The target is a MerR family transcriptional regulator from Actinomycetes, possibly a single domain of it. Its site is mostly helical, with a leucine-rich surface, a short polar loop and charged residues along the edges.

Target sequence: MTTVYALAVPARLSLDRFARQANLHPVMVRRYVALGLLDCSRDAAGELWFSPAAVRRVARVQRLHTDLSLNYTAIGLVMDLLDRVDELESALRRSQARGHEPADPEVPGSAA

Starting binder, a 69-residue minibinder: MPETSEERIERRYRRLAASYRSYRETGEPPDPDDPMTAADVRLLNAYRAAIAGESDEFDEVLRAILRVR

All structures and effects on binding described here come from computation, with nothing measured. Each candidate is compared with the working design, the best so far. Mutations are always in the binder, and the partners they touch belong to the target.

The first candidate, Glu6→Leu/Arg8→Ala, replaces helix 1 residues that form salt bridges with target Arg84 and Asp80, respectively. Predicted affinity falls. Leu6 finds no lasting partner and Ala8 only grazes Asp80, so the lost charge pairing is the likely cost.

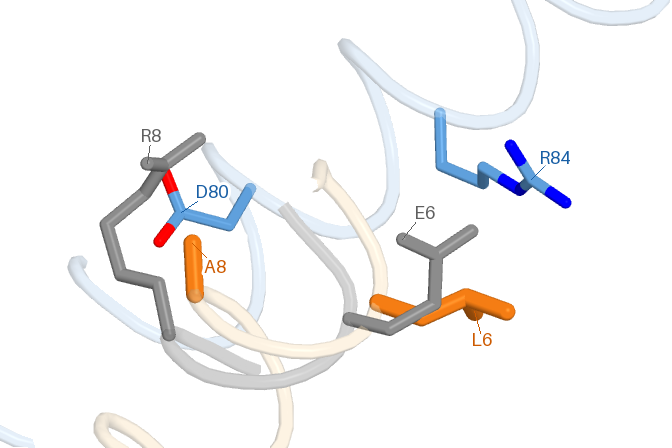
Glu6→Leu/Arg8→Ala beside target Asp80 and Arg84, with old side chains gray, new ones orange and target residues blue. Each close-up shows one of several predicted models, with close polar atoms joined by dashes; the description keeps to bonds found in a majority of the models.

Leu43→Phe/Tyr47→His alters helix 2, where the leucine rests on target Leu70 and Val78 and the tyrosine on Leu81. This is expected to hurt badly. Neither replacement holds a contact and the binder shifts, suggesting a poor fit to this nonpolar patch.

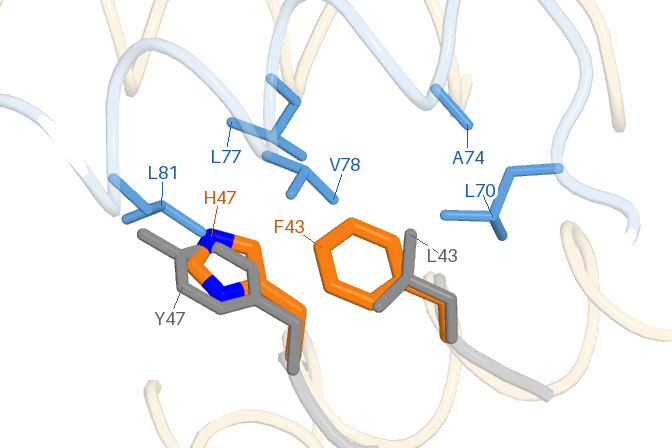
Leu43→Phe/Tyr47→His with target Leu70, Val78 and Leu81.

Arg12→Gln/Asp34→Ala changes two well-connected residues. Arg12 pairs with target Asp80, lies against Gly76 and Leu77, and hydrogen-bonds to the backbone of Leu35 and Gly36, while Asp34 bonds to the Asn71–Thr73 stretch. Predicted affinity falls sharply. No reliable binding arrangement emerges, plausibly because both polar networks are disrupted together.

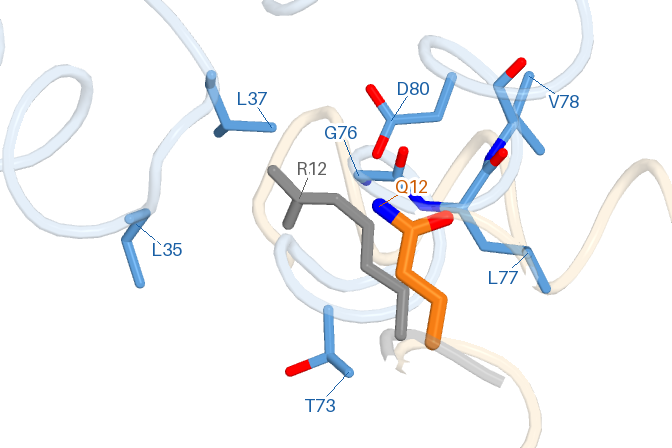
Arg12→Gln, overlaid on the earlier pose, with target Leu35, Leu77 and Asp80.

Asp33→Leu/Asp34→Thr revisits that binder loop, including Asp33, whose backbone bonds to target Arg31. The pair is expected to hurt greatly. Leu33 makes no stable contact, and Thr34 merely touches Asn71. Threonine probably cannot replace a carboxylate that accepts hydrogen bonds at the start of a target helix.

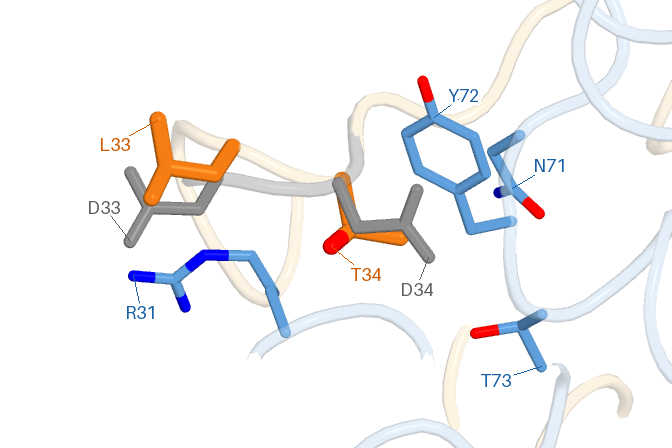
Asp33→Leu/Asp34→Thr with target Arg31, Asn71, Tyr72 and Thr73.

With Glu6→Tyr/Arg8→Glu, the residues bridging to target Arg84 and Asp80 change again. Predicted affinity drops. Tyr6 still leans on Arg84, but Glu8 puts a negative charge beside Asp80, likely turning attraction into repulsion.

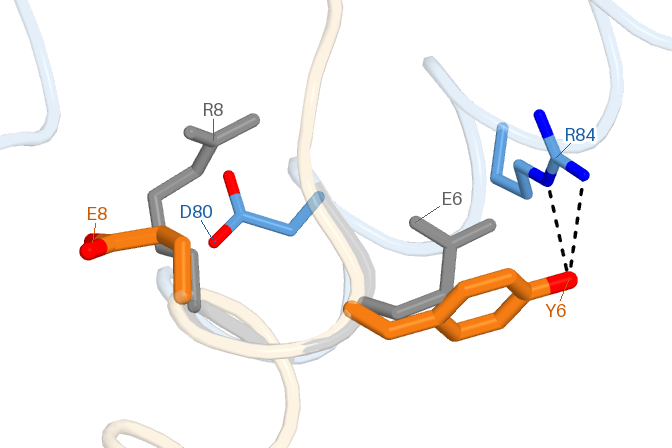
Glu6→Tyr/Arg8→Glu with target Asp80 and Arg84.

Arg15→Pro/Ala38→Pro/Asp40→Ser replaces an arginine touching target Thr73, an alanine without a partner, and an aspartate that touches Leu70 and hydrogen-bonds to Asn71. The combination is expected to hurt. Ser40 keeps the Asn71 bonds, though not the Leu70 contact, and neither proline engages the target. Proline may distort the helices, especially within helix 1.

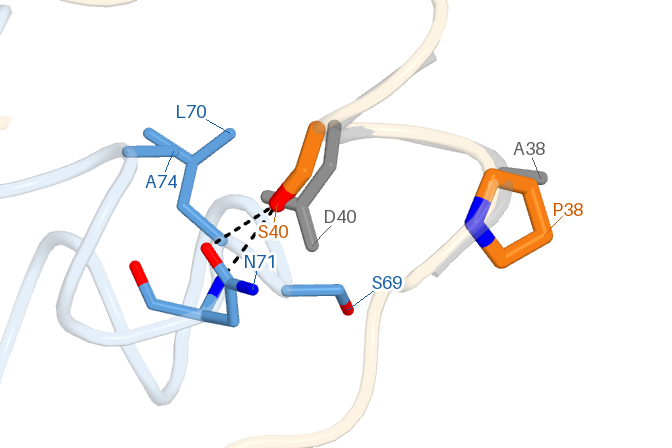
Asp40→Ser/Ala38→Pro with target Ser69, Leu70 and Asn71.

In Ile51→Arg/Arg69→Ala, the isoleucine has no steady target contact, and the binder's terminal arginine sits near target Arg60. Predicted affinity rises, and this becomes the working design. Ala69 settles against Arg60 and bonds to Arg63 through its backbone, binder Tyr47 gains contact with Leu77, and Arg51 stays unengaged. Relief of charge repulsion may contribute, although neither mutation is tested alone.

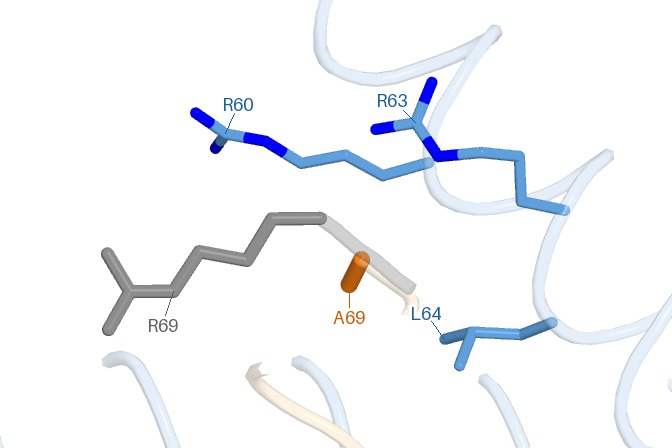
Arg69→Ala with target Arg60, Arg63 and Leu64.

Pro35→Arg/Ser55→Pro/Ala69→Arg changes a proline grazing target Asn71, a serine without a partner, and the new alanine against Arg60 and Arg63. Predicted affinity is about level, so the working design stays. Arg35 bonds to Asn71 through its backbone, while Arg69 keeps the Arg63 bond but loses the Arg60 contact. Either gains offset losses or the terminal charge matters little.

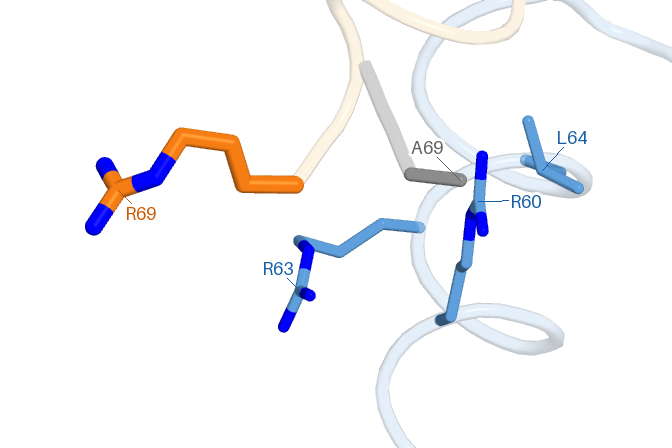
Ala69→Arg with target Arg60, Arg63 and Leu64.

Next comes Ser5→Phe/Glu6→Val/Leu43→Glu. Ser5 brushes target Arg84 and Glu87, Glu6 pairs with Arg84, and Leu43 sits among Leu70, Ala74 and Val78. Predicted affinity falls steeply. The binder cannot be placed with confidence, and a carboxylate in Leu43's nonpolar surroundings is the likeliest cause.

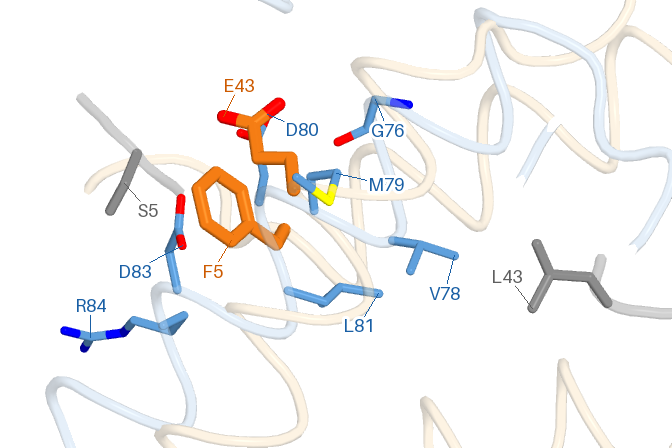
Leu43→Glu/Ser5→Phe, overlaid on the earlier pose, with target Val78, Leu81 and Arg84.

Arg15→Asn/Asp34→His/Pro35→Gln alters the contact with target Thr73, the aspartate's network along Asn71–Thr73, and the proline's light touch on Asn71. These mutations are expected to hurt. Asn15 hardly reaches Thr73, and His34 retains only a bond to that threonine. A new backbone bond from Gln35 to Asn71 apparently does not compensate.

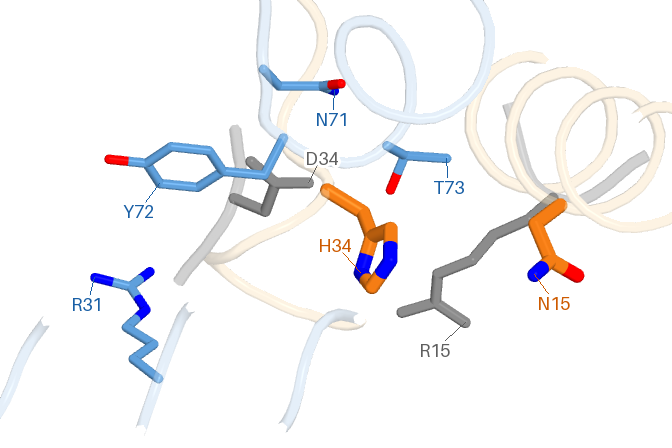
Asp34→His/Arg15→Asn with target Asn71, Tyr72 and Thr73.

Arg12→Val/Leu66→Ile replaces the arginine linking target Leu35, Gly36 and Asp80, along with a helix 3 leucine resting on Leu82. A large fall in predicted affinity follows. No dependable complex is modelled. The isoleucine swap is chemically milder, so suspicion rests on valine, which lacks arginine's reach and charge.

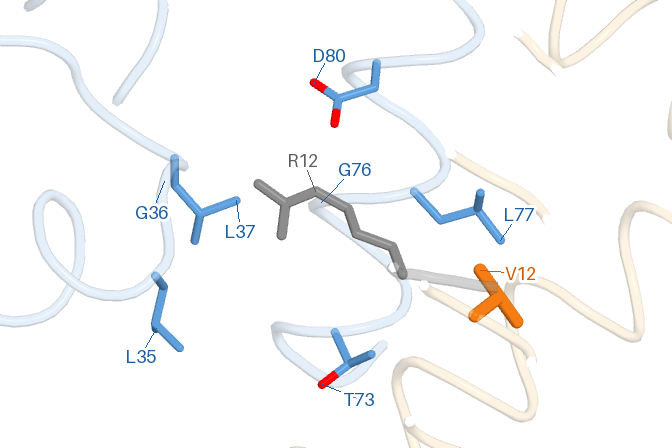
Arg12→Val, overlaid on the earlier pose, with target Leu35, Gly36 and Asp80.

Arg8→Tyr/Tyr47→Ile/Ala69→Trp changes the partners of target Asp80, of Leu77 and Leu81, and of Arg60 and Arg63, respectively. This candidate is expected to hurt severely. Its placement is uncertain, and the lost salt bridge, lost ring and added terminal bulk could each contribute.

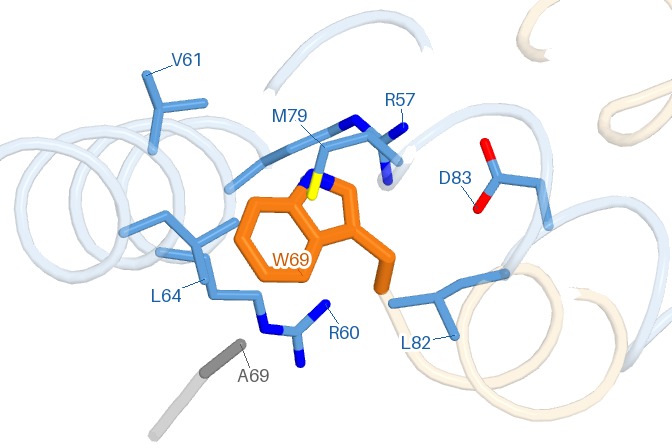
Ala69→Trp, overlaid on the earlier pose, with target Arg60, Val61 and Leu64.

Asp34→Ala/Ala39→Phe replaces the aspartate bound to target Asn71–Thr73 and an alanine against Ser69. Predicted affinity declines. Phe39 reaches target Leu68 and Leu70, but Ala34 only skims Asn71. The added nonpolar contact seems insufficient to repay the lost hydrogen bonds.

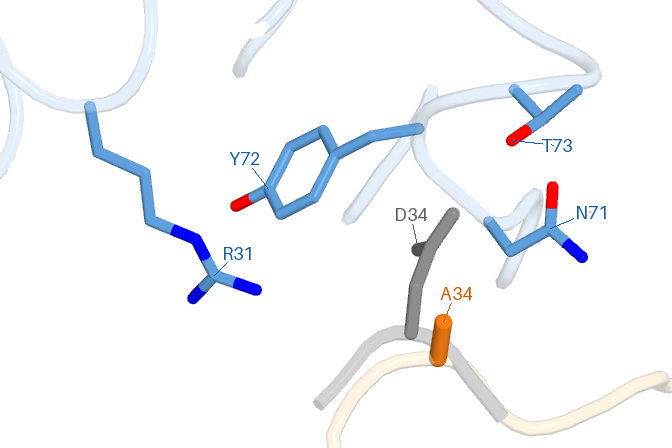
Asp34→Ala with target Asn71, Tyr72 and Thr73.

Met36→His/Asp40→Met centers on target Asn71, which the methionine brushes and the aspartate hydrogen-bonds to while also touching Leu70. Predicted affinity plunges. No convincing binding position results, perhaps because Met40 is too long and nonpolar to take over those bonds.

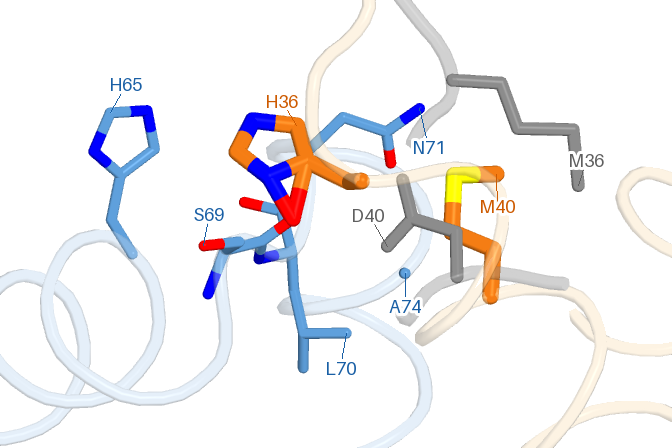
Asp40→Met/Met36→His with target Ser69, Leu70 and Asn71.

Glu6→Arg/Asp40→Ser/Leu66→Arg changes the salt bridge partner of target Arg84, the aspartate at Leu70 and Asn71, and the leucine on Leu82. Together they are expected to help, and all are carried into the working design. Arg66 keeps the Leu82 contact and adds salt bridges to Asp86 and Glu89, a plausible source of the gain. Ser40 preserves the Asn71 bonds, and Arg6 has no steady partner. The Arg84 bridge thus looks dispensable, and the prolines look likelier culprits in the earlier Ser40 candidate.

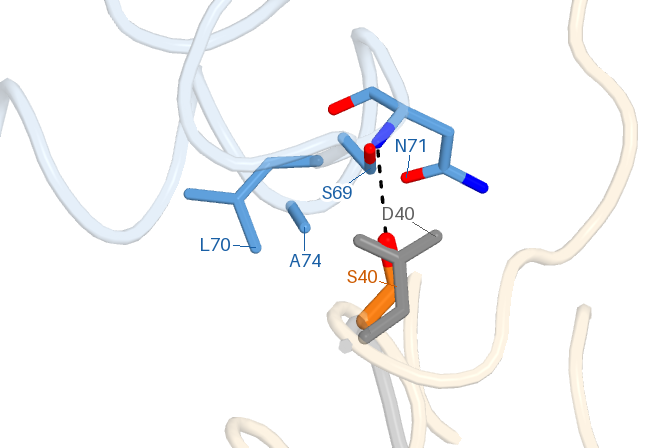
Asp40→Ser with target Ser69, Leu70 and Asn71.

Ser40→Asn/Tyr47→Leu replaces the serine bonded to target Asn71 and the tyrosine covering Leu77 and Leu81. Predicted affinity falls a long way. Asn40 maintains the hydrogen bonds, whereas Leu47 scarcely meets Leu77 and misses Leu81, and binder Leu43 loses Leu70. That points toward the missing tyrosine ring.

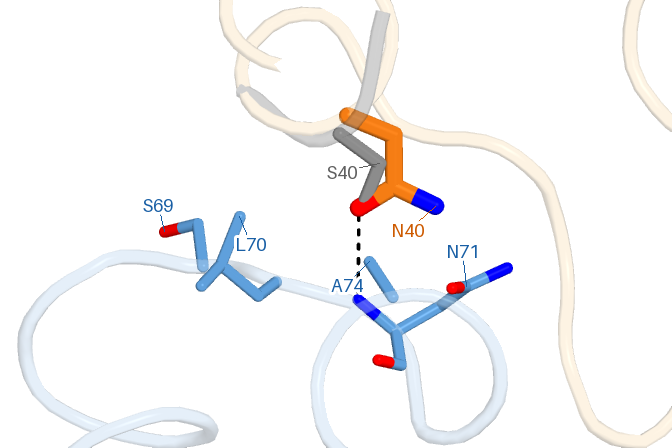
Ser40→Asn with target Ser69, Leu70 and Asn71.

In Leu43→Val/Asn45→Arg/Asp59→Val, only the leucine has steady partners, target Leu70 and Val78. Predicted affinity is essentially unchanged, and the working design is retained. Val43 touches both only lightly, the other replacements stay unengaged, and binder Ile65 and Val68 pick up target Leu64. A smaller aliphatic residue seems tolerable here, possibly with that compensation.

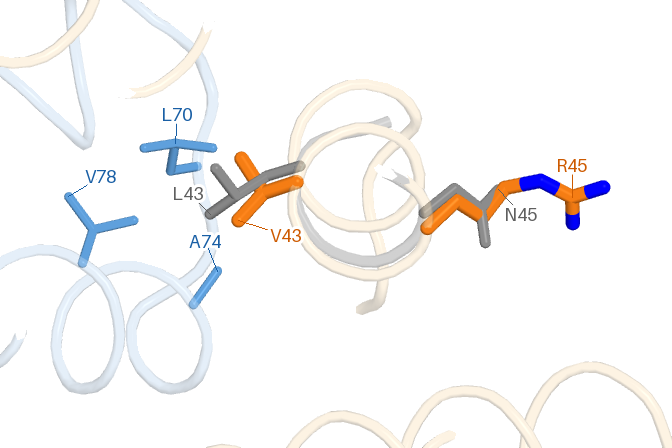
Leu43→Val/Asn45→Arg with target Leu70, Ala74 and Val78.

Ser40→His/Arg66→Thr/Ala69→Leu alters the bonds to target Asn71, the contacts with Leu82, Asp86 and Glu89, and the terminus against Arg60, Arg63 and Leu64. The set is expected to hurt considerably. No trustworthy arrangement is found. Threonine cannot form the salt bridges, and histidine may crowd the target's loop, but their shares are unknown.

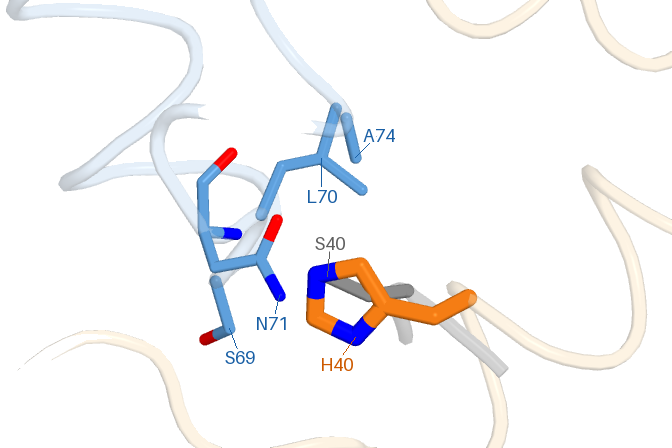
Ser40→His with target Ser69, Leu70 and Asn71.

Arg8→Phe/Leu16→Tyr puts aromatic rings in place of the arginine paired with target Asp80 and the leucine on Thr73 and Ala74. Predicted affinity goes down. Tyr16 extends to Leu77, but binder Arg15 loses Thr73, and Phe8 touches Asp80 without pairing with its charge. The missing salt bridge probably outweighs the extra packing.

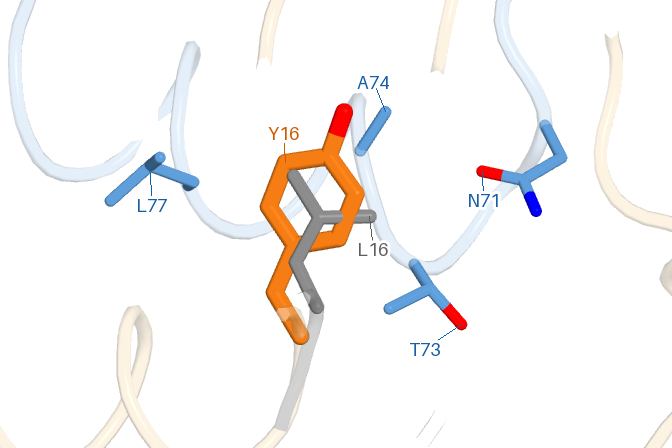
Leu16→Tyr with target Thr73, Ala74 and Leu77.

The best design overall carries Glu6→Arg/Asp40→Ser/Ile51→Arg/Leu66→Arg/Arg69→Ala. Its predicted affinity is above that of the start, and its interface is modelled with confidence.

Final sequence: MPETSRERIERRYRRLAASYRSYRETGEPPDPDDPMTAASVRLLNAYRAARAGESDEFDEVLRAIRRVA

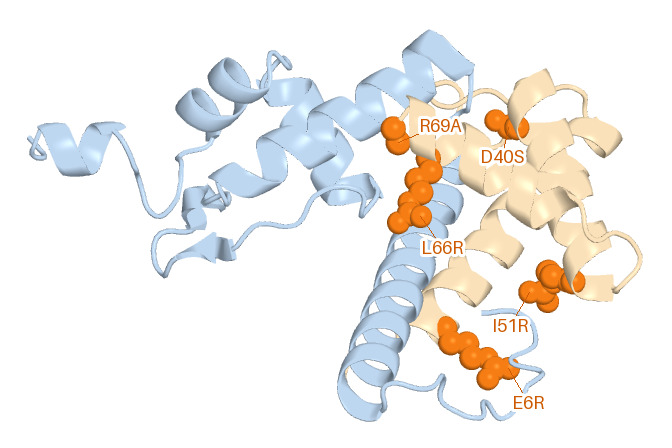
The final complex, with the target pale blue, the binder pale orange and side chains that differ from the start as orange spheres.

For this target, the predictions favor a nonpolar center surrounded by specific polar contacts, though each preference is inferred from mutations made in groups. On the binder, Arg8 and Arg12 should face target Asp80, with Arg12 also reaching the backbone of Leu35 and Gly36. Arginine at binder position 66 suits target Leu82 and the acidic Asp86 and Glu89. The target's Asn71–Thr73 stretch is best served by Asp34 and a small hydrogen-bonding residue at 40, such as serine or aspartate.

In the center, the predictions favor Tyr47 over target Leu77 and Leu81, and leucine or valine at 43 against Leu70 and Val78. Binder Ile9, Phe58, Leu62 and Ile65 add packing, but are never varied. Position 6 appears flexible, and alanine suits position 69, with arginine tolerated. The changes to avoid are replacing Arg8, Arg12, Asp34 or Tyr47, putting charge or an aromatic ring at 43, and, more tentatively, adding bulk at 40, large nonpolar groups at 69 or proline within helix 1.